Student: A glutamate on a helix of ribose-5-phosphate isomerase B lies against the CDR2 loop of a designed nanobody. How does the binder meet it?

The target sequence is MKIAMACDHGGFHLKEHIKKYLEDKGIEVVDHGTYSEDSVDYPDYAAKLCEDITSGASGAQKGILICGTGIGISIAANKCKGIRAALCGDVFSAKMSREHNNANVLCMGERVLGVGLAEMITDAWLETEFAGGRHERRVNKIMDLEAK

The starting nanobody is QVQLVESGGGLVQTGGSLRLSCAASGRSISDFTMGWFRQAPGKEREFVSSIGRKGLTAFYANSVKGRFTISRDNAKNTVYLQMNSLKAEDTAVYYCAAKSKRIVPFQEESYIDYWGQGTQVTVSS

The two are predicted to dock like this:
Amino acid sequence: MKIAMACDHGGFHLKEHIKKYLEDKGIEVVDHGTYSEDSVDYPDYAAKLCEDITSGASGAQKGILICGTGIGISIAANKCKGIRAALCGDVFSAKMSREHNNANVLCMGERVLGVGLAEMITDAWLETEFAGGRHERRVNKIMDLEAK
Amino acid sequence: QVQLVESGGGLVQTGGSLRLSCAASGRSISDFTMGWFRQAPGKEREFVSSIGRKGLTAFYANSVKGRFTISRDNAKNTVYLQMNSLKAEDTAVYYCAAKSKRIVPFQEESYIDYWGQGTQVTVSS
């Protein structure tokens, strides 16, 4: 399994923590930065990760984006054609975003989540499969909004 | 509809450099993930490098990371592979590839829409 990751400076420490957590579990991480606490613009990092996923350049099909609250980076990611980004603050939302919404990007806020909860959210999100069925019809309607 | 033509291959000594070009015609490469594969004699074709549609992200096989650099110039409809510190193991036919389908991995040849004819790179000691 290969997972793309990116963050702005406000999500840097949580991104490094989750990256290490995933690598310790044998998951390959494609890290698009940022790589320090120096101030950066989160839409640039959303765009890098989203291009990787939509292009298939690294082969990663899912990604994780982190900023201070997760909100801004989730808004930016959802402007990228083909992306369904879900900002998750709890394990139930993480599970449902995969099972019902087929989210391909998880967003989290470093100022919102403790590292333990972030690990639990990440685990639930990565291990949950899309249910399909009537949910696929609704996801297709979401994607149709991009064409308009 | 898309034709890809590689150039820049040749014979080079170990430690040397080559720059491959892939000129596209028919459609803009801005619609495609672009990249390079290679095939050594008697071996399966393998992924070398890929680059996203806007050039924001690039990815490399572990065997070439740090030595090869992929780039694209959408205005010239051309993709490049700069190959530095060449080794005998880099000897192969290098193929340019284009993929339009979203989300699926570039590394899986079944998703590639268009292939170039290939250009030979030979690294001698």

Tutor: That is target E51, numbering each chain sequentially rather than by an antibody scheme. All structures and binding effects here are computed predictions, not measurements. E51 hydrogen-bonds with the backbone of binder K54, L56 and T57. Nearby, binder T33, S50, K99, F106 and Q107 hydrogen-bond to the target backbone from S55 to G59, where the helix runs into a loop.

Student: What does the binder replacement L56R do in CDR2?

Tutor: It is predicted to weaken binding greatly. The leucine rests against target A47 and E51, whereas the arginine variant has no reliable pose. A long, charged side chain probably suits that small nonpolar contact poorly.

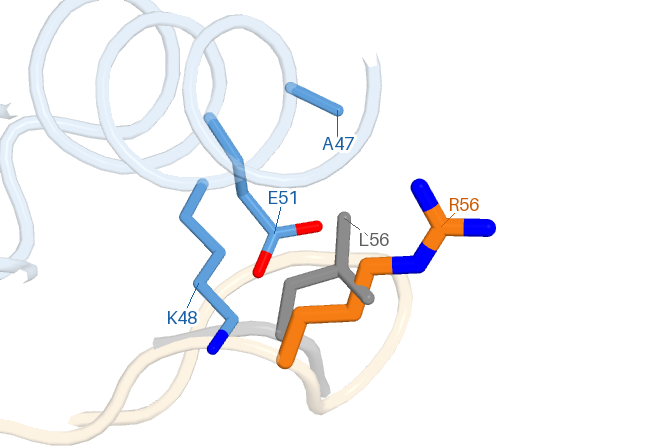
L56R is overlaid on the earlier pose near target A47, K48 and E51, with the old side chain gray, the new one orange and target residues blue. Only one of the repeated predictions is pictured each time, with dashes for its possible hydrogen bonds; only those that persist from model to model count as bonds in the text.

Student: And G55Q/T57M, in the same loop?

Tutor: The pair badly underperforms the starting design in silico. Binder G55 grazes target E51, while binder T57 bonds to E51 and lies against target H32, K48 and D52. The variant cannot be placed with confidence. Either larger residue might crowd the helix.

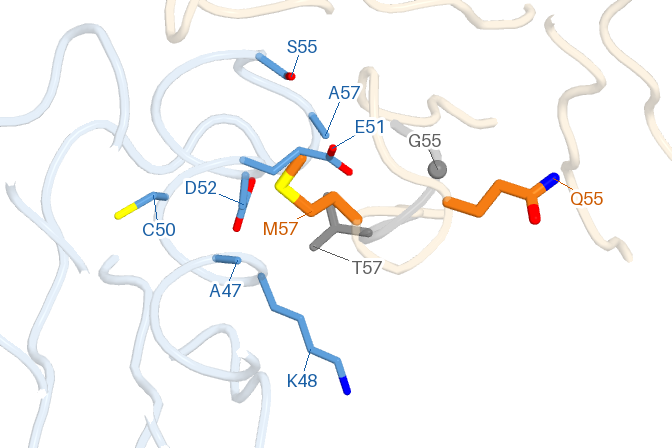
G55Q/T57M is overlaid on the earlier pose near target K48, E51 and D52.

Student: What about K54M, also in CDR2?

Tutor: It is predicted to bind much more weakly. Methionine keeps the backbone hydrogen bond to target E51, though binder Q107 loses its bond to the backbone of target G59. The lost positive charge may matter near an acidic residue, but the contacts hardly explain so large a drop.

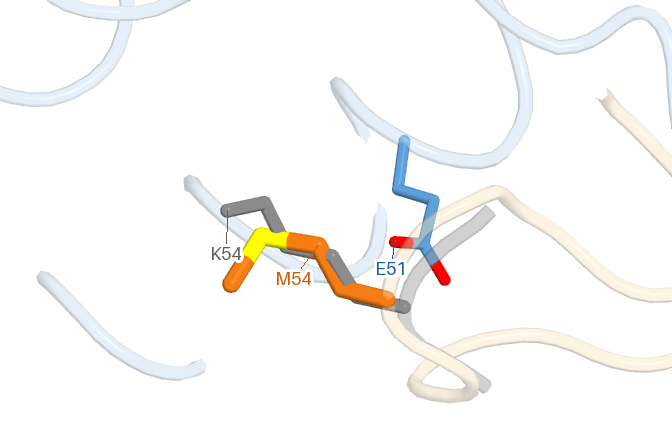
K54M is shown beside target E51.

Student: How does S50A/R53K fare?

Tutor: It is predicted to bind more tightly, and becomes the running best. In CDR2, A50 still sits against target A57 without serine's hydrogen bond, and K53 skims only target E51, where arginine also skimmed T54 and S55. In CDR3, R102 gains a salt bridge to target E146, and I103 stops packing against target T54. Neither replacement can be credited alone.

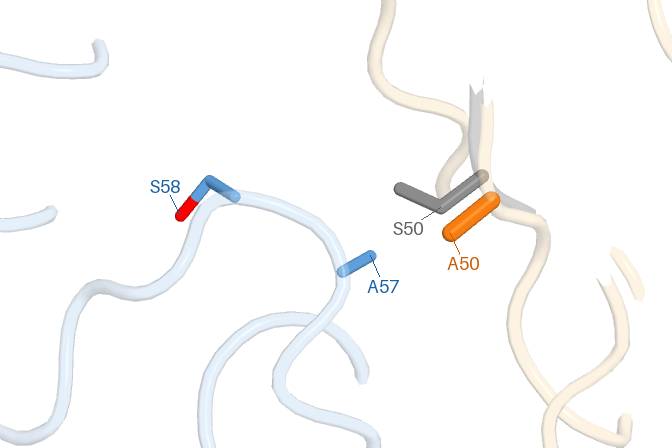
S50A is shown with target A57 and S58.

Student: With those carried forward, what does G52L/F59I do in CDR2?

Tutor: It is predicted to be strongly deleterious. Binder G52 lightly contacts target E51 and S55, and the ring of F59 covers target V30, A57 and S58. No dependable pose emerges. Leucine may lack room, or isoleucine may fail to replace the ring's broad surface.

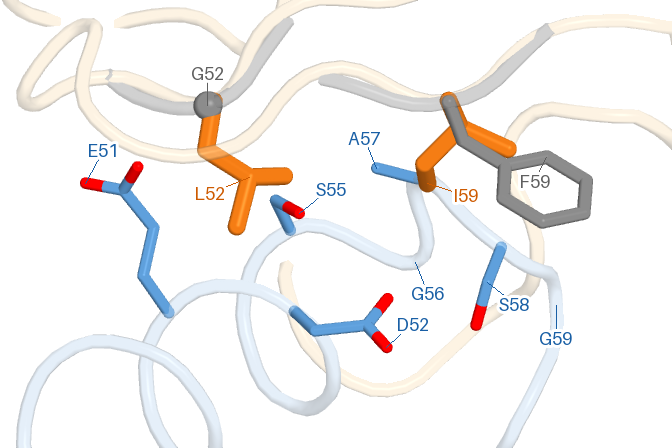
G52L/F59I is overlaid on the earlier pose near target E51, S55, A57 and S58.

Student: And V104T, in CDR3?

Tutor: That is predicted to be neutral, so valine stays. Both residues brush target S55 and G56, and only a faint contact with target Q61 disappears. Threonine has much the same shape, which may be enough at such a lightly engaged position.

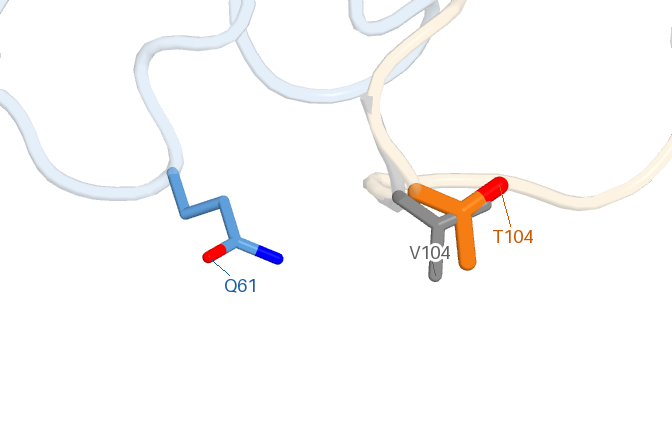
V104T is shown beside target Q61.

Student: What happens with G52M alone?

Tutor: Binding is predicted to weaken sharply. Glycine's light contact with target E51 and S55 gives way to an uncertain pose. Since nothing else changes, this suggests that the loop needs glycine's small size or its backbone flexibility.

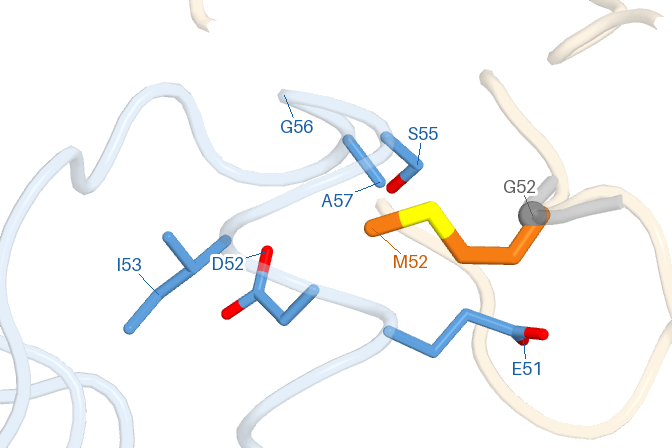
G52M is overlaid on the earlier pose near target E51, D52 and S55.

Student: How about G52D/V104I?

Tutor: It falls far below the running best in silico. Both original residues only graze the target, yet the variant has no trustworthy pose. Aspartate would bring negative charge near target E51 and D52, a plausible cause, although the isoleucine may contribute.

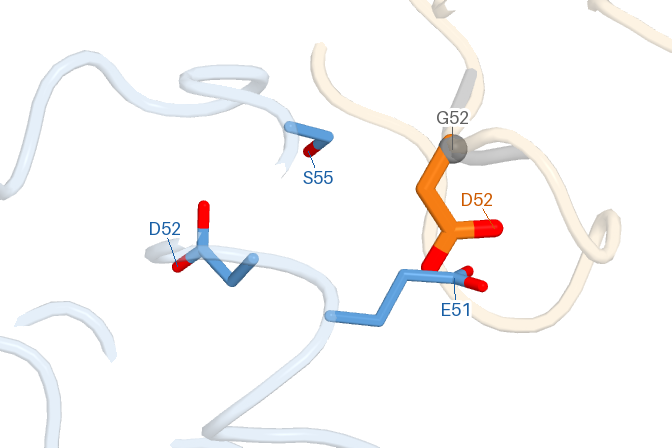
G52D is overlaid on the earlier pose near target E51, D52 and S55.

Student: What does T57R do?

Tutor: It is predicted to bind far more weakly. In the running best, threonine bonds to the backbone of target K48, nestles against E51 and D52, and bonds to E51 through its own backbone. Arginine loses those contacts, instead bonding to target H32 and leaning on H32 and K48, while binder F59 gains contact with target H32 and D52. The long side chain seems to disturb the hold on E51.

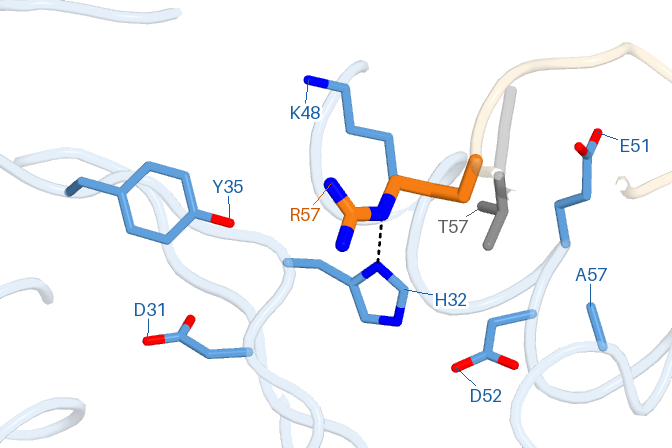
T57R is shown with target H32, K48, E51 and D52.

Student: And T57H?

Tutor: It underperforms the running best in silico. Histidine keeps the backbone bond to target E51 and the packing against E51 and D52, reaches H32, and trades the bond to K48 for one to D52. Elsewhere, binder R102 exchanges its salt bridge for contact with target T54, binder T33 loses its bond to target S55, and binder F59 leaves target V30. Fitting the ring may shift the wider interface.

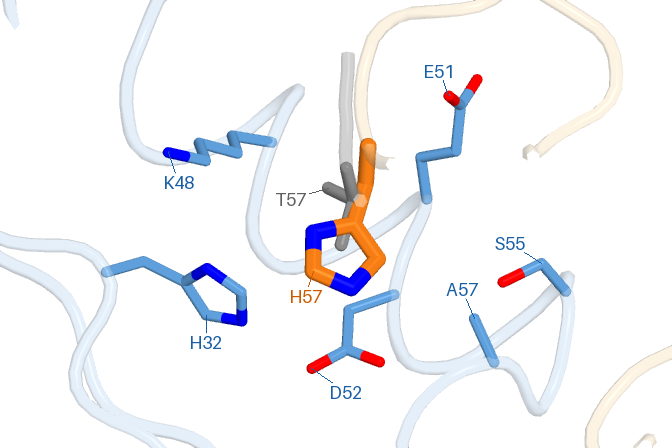
T57H is shown with target H32, K48, E51 and D52.

Student: What about P105R/F106Y, in CDR3?

Tutor: The pair is predicted to weaken binding severely. Binder P105 lies against target G59, and F106 pairs backbone to backbone with target G56. The variant's placement is unreliable. Losing proline's rigidity might unsettle the loop, but its effect cannot be separated from the tyrosine's.

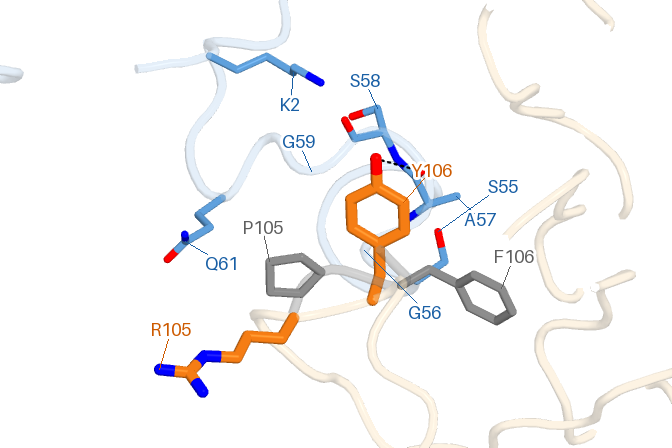
P105R/F106Y is shown with target K2, G56, G59 and Q61.

Student: And G52M/R102E?

Tutor: This variant is predicted to be highly deleterious, and has no convincing pose. Glutamate in CDR3 would put a like charge where arginine pairs with target E146. However, G52M alone already gives a large predicted loss, so the cost of the charge reversal is unknown.

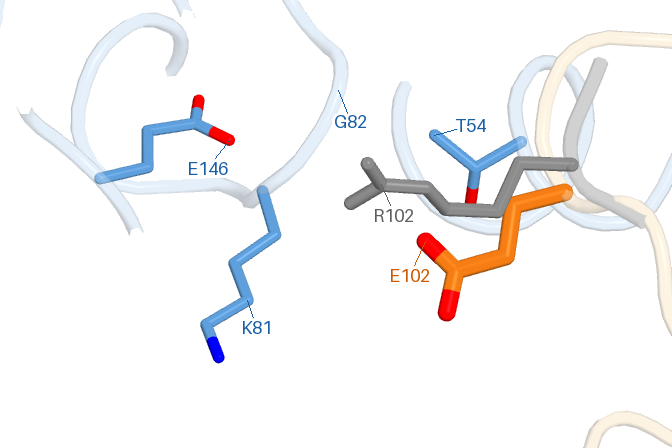
R102E is shown with target T54, K81, G82 and E146.

Student: What does T57V do?

Tutor: It is predicted to strengthen binding, and joins S50A/R53K in the running best. Valine gives up the hydrogen bond to the backbone of target K48, but retains the backbone bond to E51 and the packing against E51 and D52. Set beside arginine and histidine, it suggests that a compact, branched shape matters more here than a side-chain hydrogen bond.

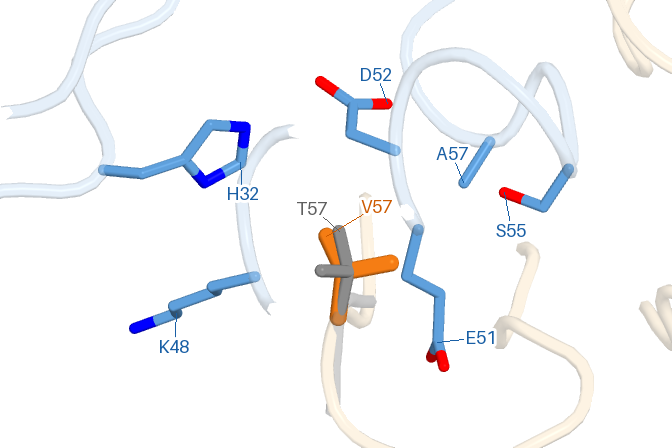
T57V is shown with target H32, K48, E51 and D52.

Student: How does K99Y fare in CDR3?

Tutor: It is predicted to bind much more weakly. Lysine hydrogen-bonds to the backbone of target S55, and with tyrosine the complex becomes uncertain. An amino group suits the exposed carbonyls at a helix end, and a rigid ring probably cannot take its place.

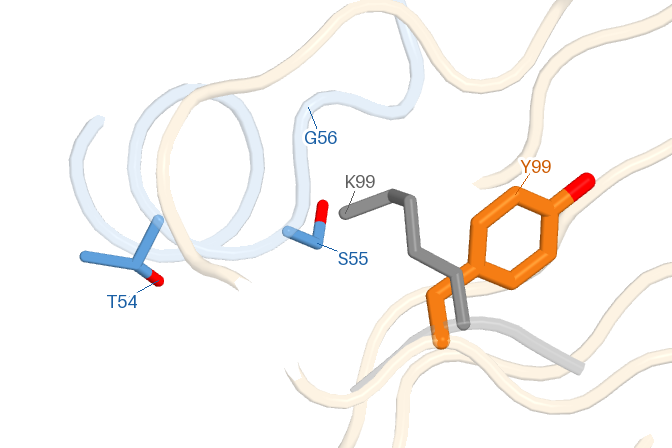
K99Y is shown with target T54, S55 and G56.

Student: And G52H?

Tutor: It underperforms by a wide margin in silico, with no reliable pose. As with methionine, the spot where glycine approaches target E51 and S55 appears too tight for the added bulk.

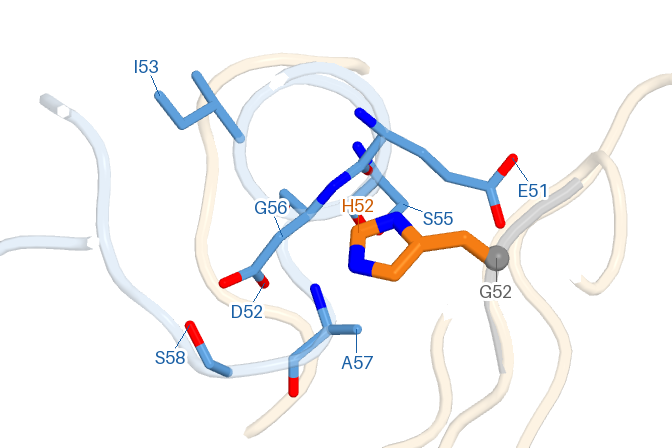
G52H is overlaid on the earlier pose near target E51, S55 and A57.

Student: What about K101R, in CDR3?

Tutor: Predicted binding is essentially unchanged, and the running best keeps lysine. Either positive side chain just grazes target T54. Binder I103 loses its backbone hydrogen bond to target Q61, with no evident cost.

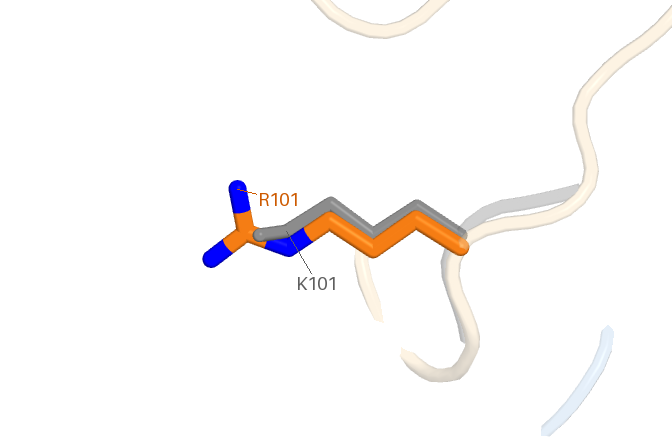
K101R is shown with no target residue close enough to be drawn.

Student: What does K53F do in CDR2?

Tutor: It is predicted to be beneficial, and is carried forward. Lysine scarcely reaches target E51, whereas phenylalanine settles against target T54 and S55. Binder L56 also gains contact with target K48. The flat ring probably covers the end of the helix better than a flexible, charged chain does.

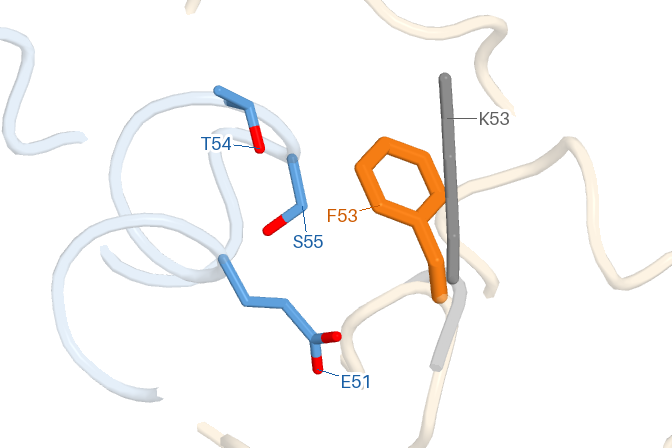
K53F is shown with target E51, T54 and S55.

Student: And G52K, next to that ring?

Tutor: It is predicted to weaken binding greatly. Glycine now lightly contacts target E51, S55 and A57, and the lysine variant cannot be placed reliably. Even a charge complementary to E51 does not help, which again points to limited room or backbone shape.

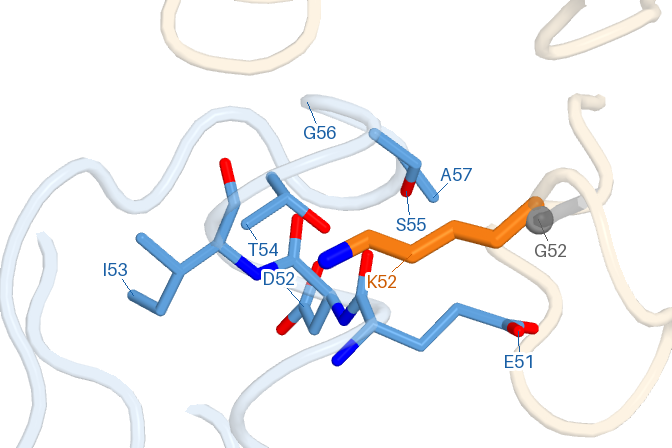
G52K is overlaid on the earlier pose near target E51, D52, S55 and A57.

Student: Which design comes out best overall?

Tutor: The one carrying S50A/R53F/T57V relative to the start. It is predicted to bind far more tightly than the starting nanobody, and its interface is modelled with confidence.

Its sequence is QVQLVESGGGLVQTGGSLRLSCAASGRSISDFTMGWFRQAPGKEREFVSAIGFKGLVAFYANSVKGRFTISRDNAKNTVYLQMNSLKAEDTAVYYCAAKSKRIVPFQEESYIDYWGQGTQVTVSS

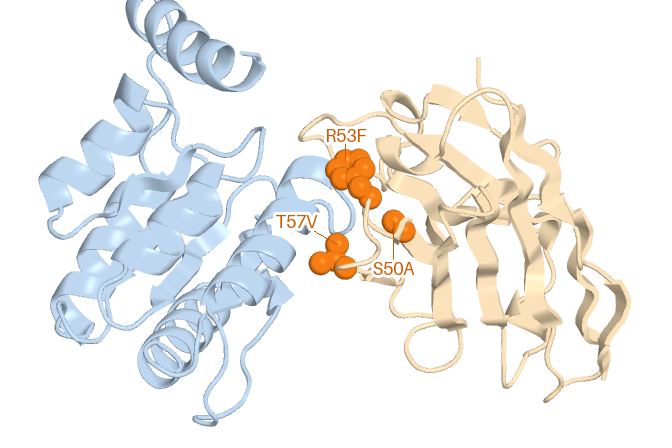
The whole final complex is shown with the target pale blue, the binder pale orange and the side chains that differ from the start as orange spheres.

Student: So what does this target want from a binder?

Tutor: The predictions favor a close fit built on backbone hydrogen bonds. Binder residues 54 to 57 hold target E51 through their backbone, while binder T33, K99, F106 and Q107 bond to the target backbone between S55 and G59. At the edge, binder K101 meets target T54 and K81, and binder I103 meets target I53 and Q61.

Around those bonds, they favor mostly nonpolar side chains on the binder: an aromatic ring at 53 over target T54 and S55, leucine at 56 against target A47 and K48, and compact valine at 57 beside target E51 and D52. Binder A50, F59 and P105 line the target's loop, though none is changed on its own.

They also favor keeping glycine at binder position 52, where every variant tried is predicted to bind far more weakly, and lysine at 54 and 99. The things to avoid are bulk at 52, arginine at 56, arginine or histidine at 57, methionine at 54 and tyrosine at 99.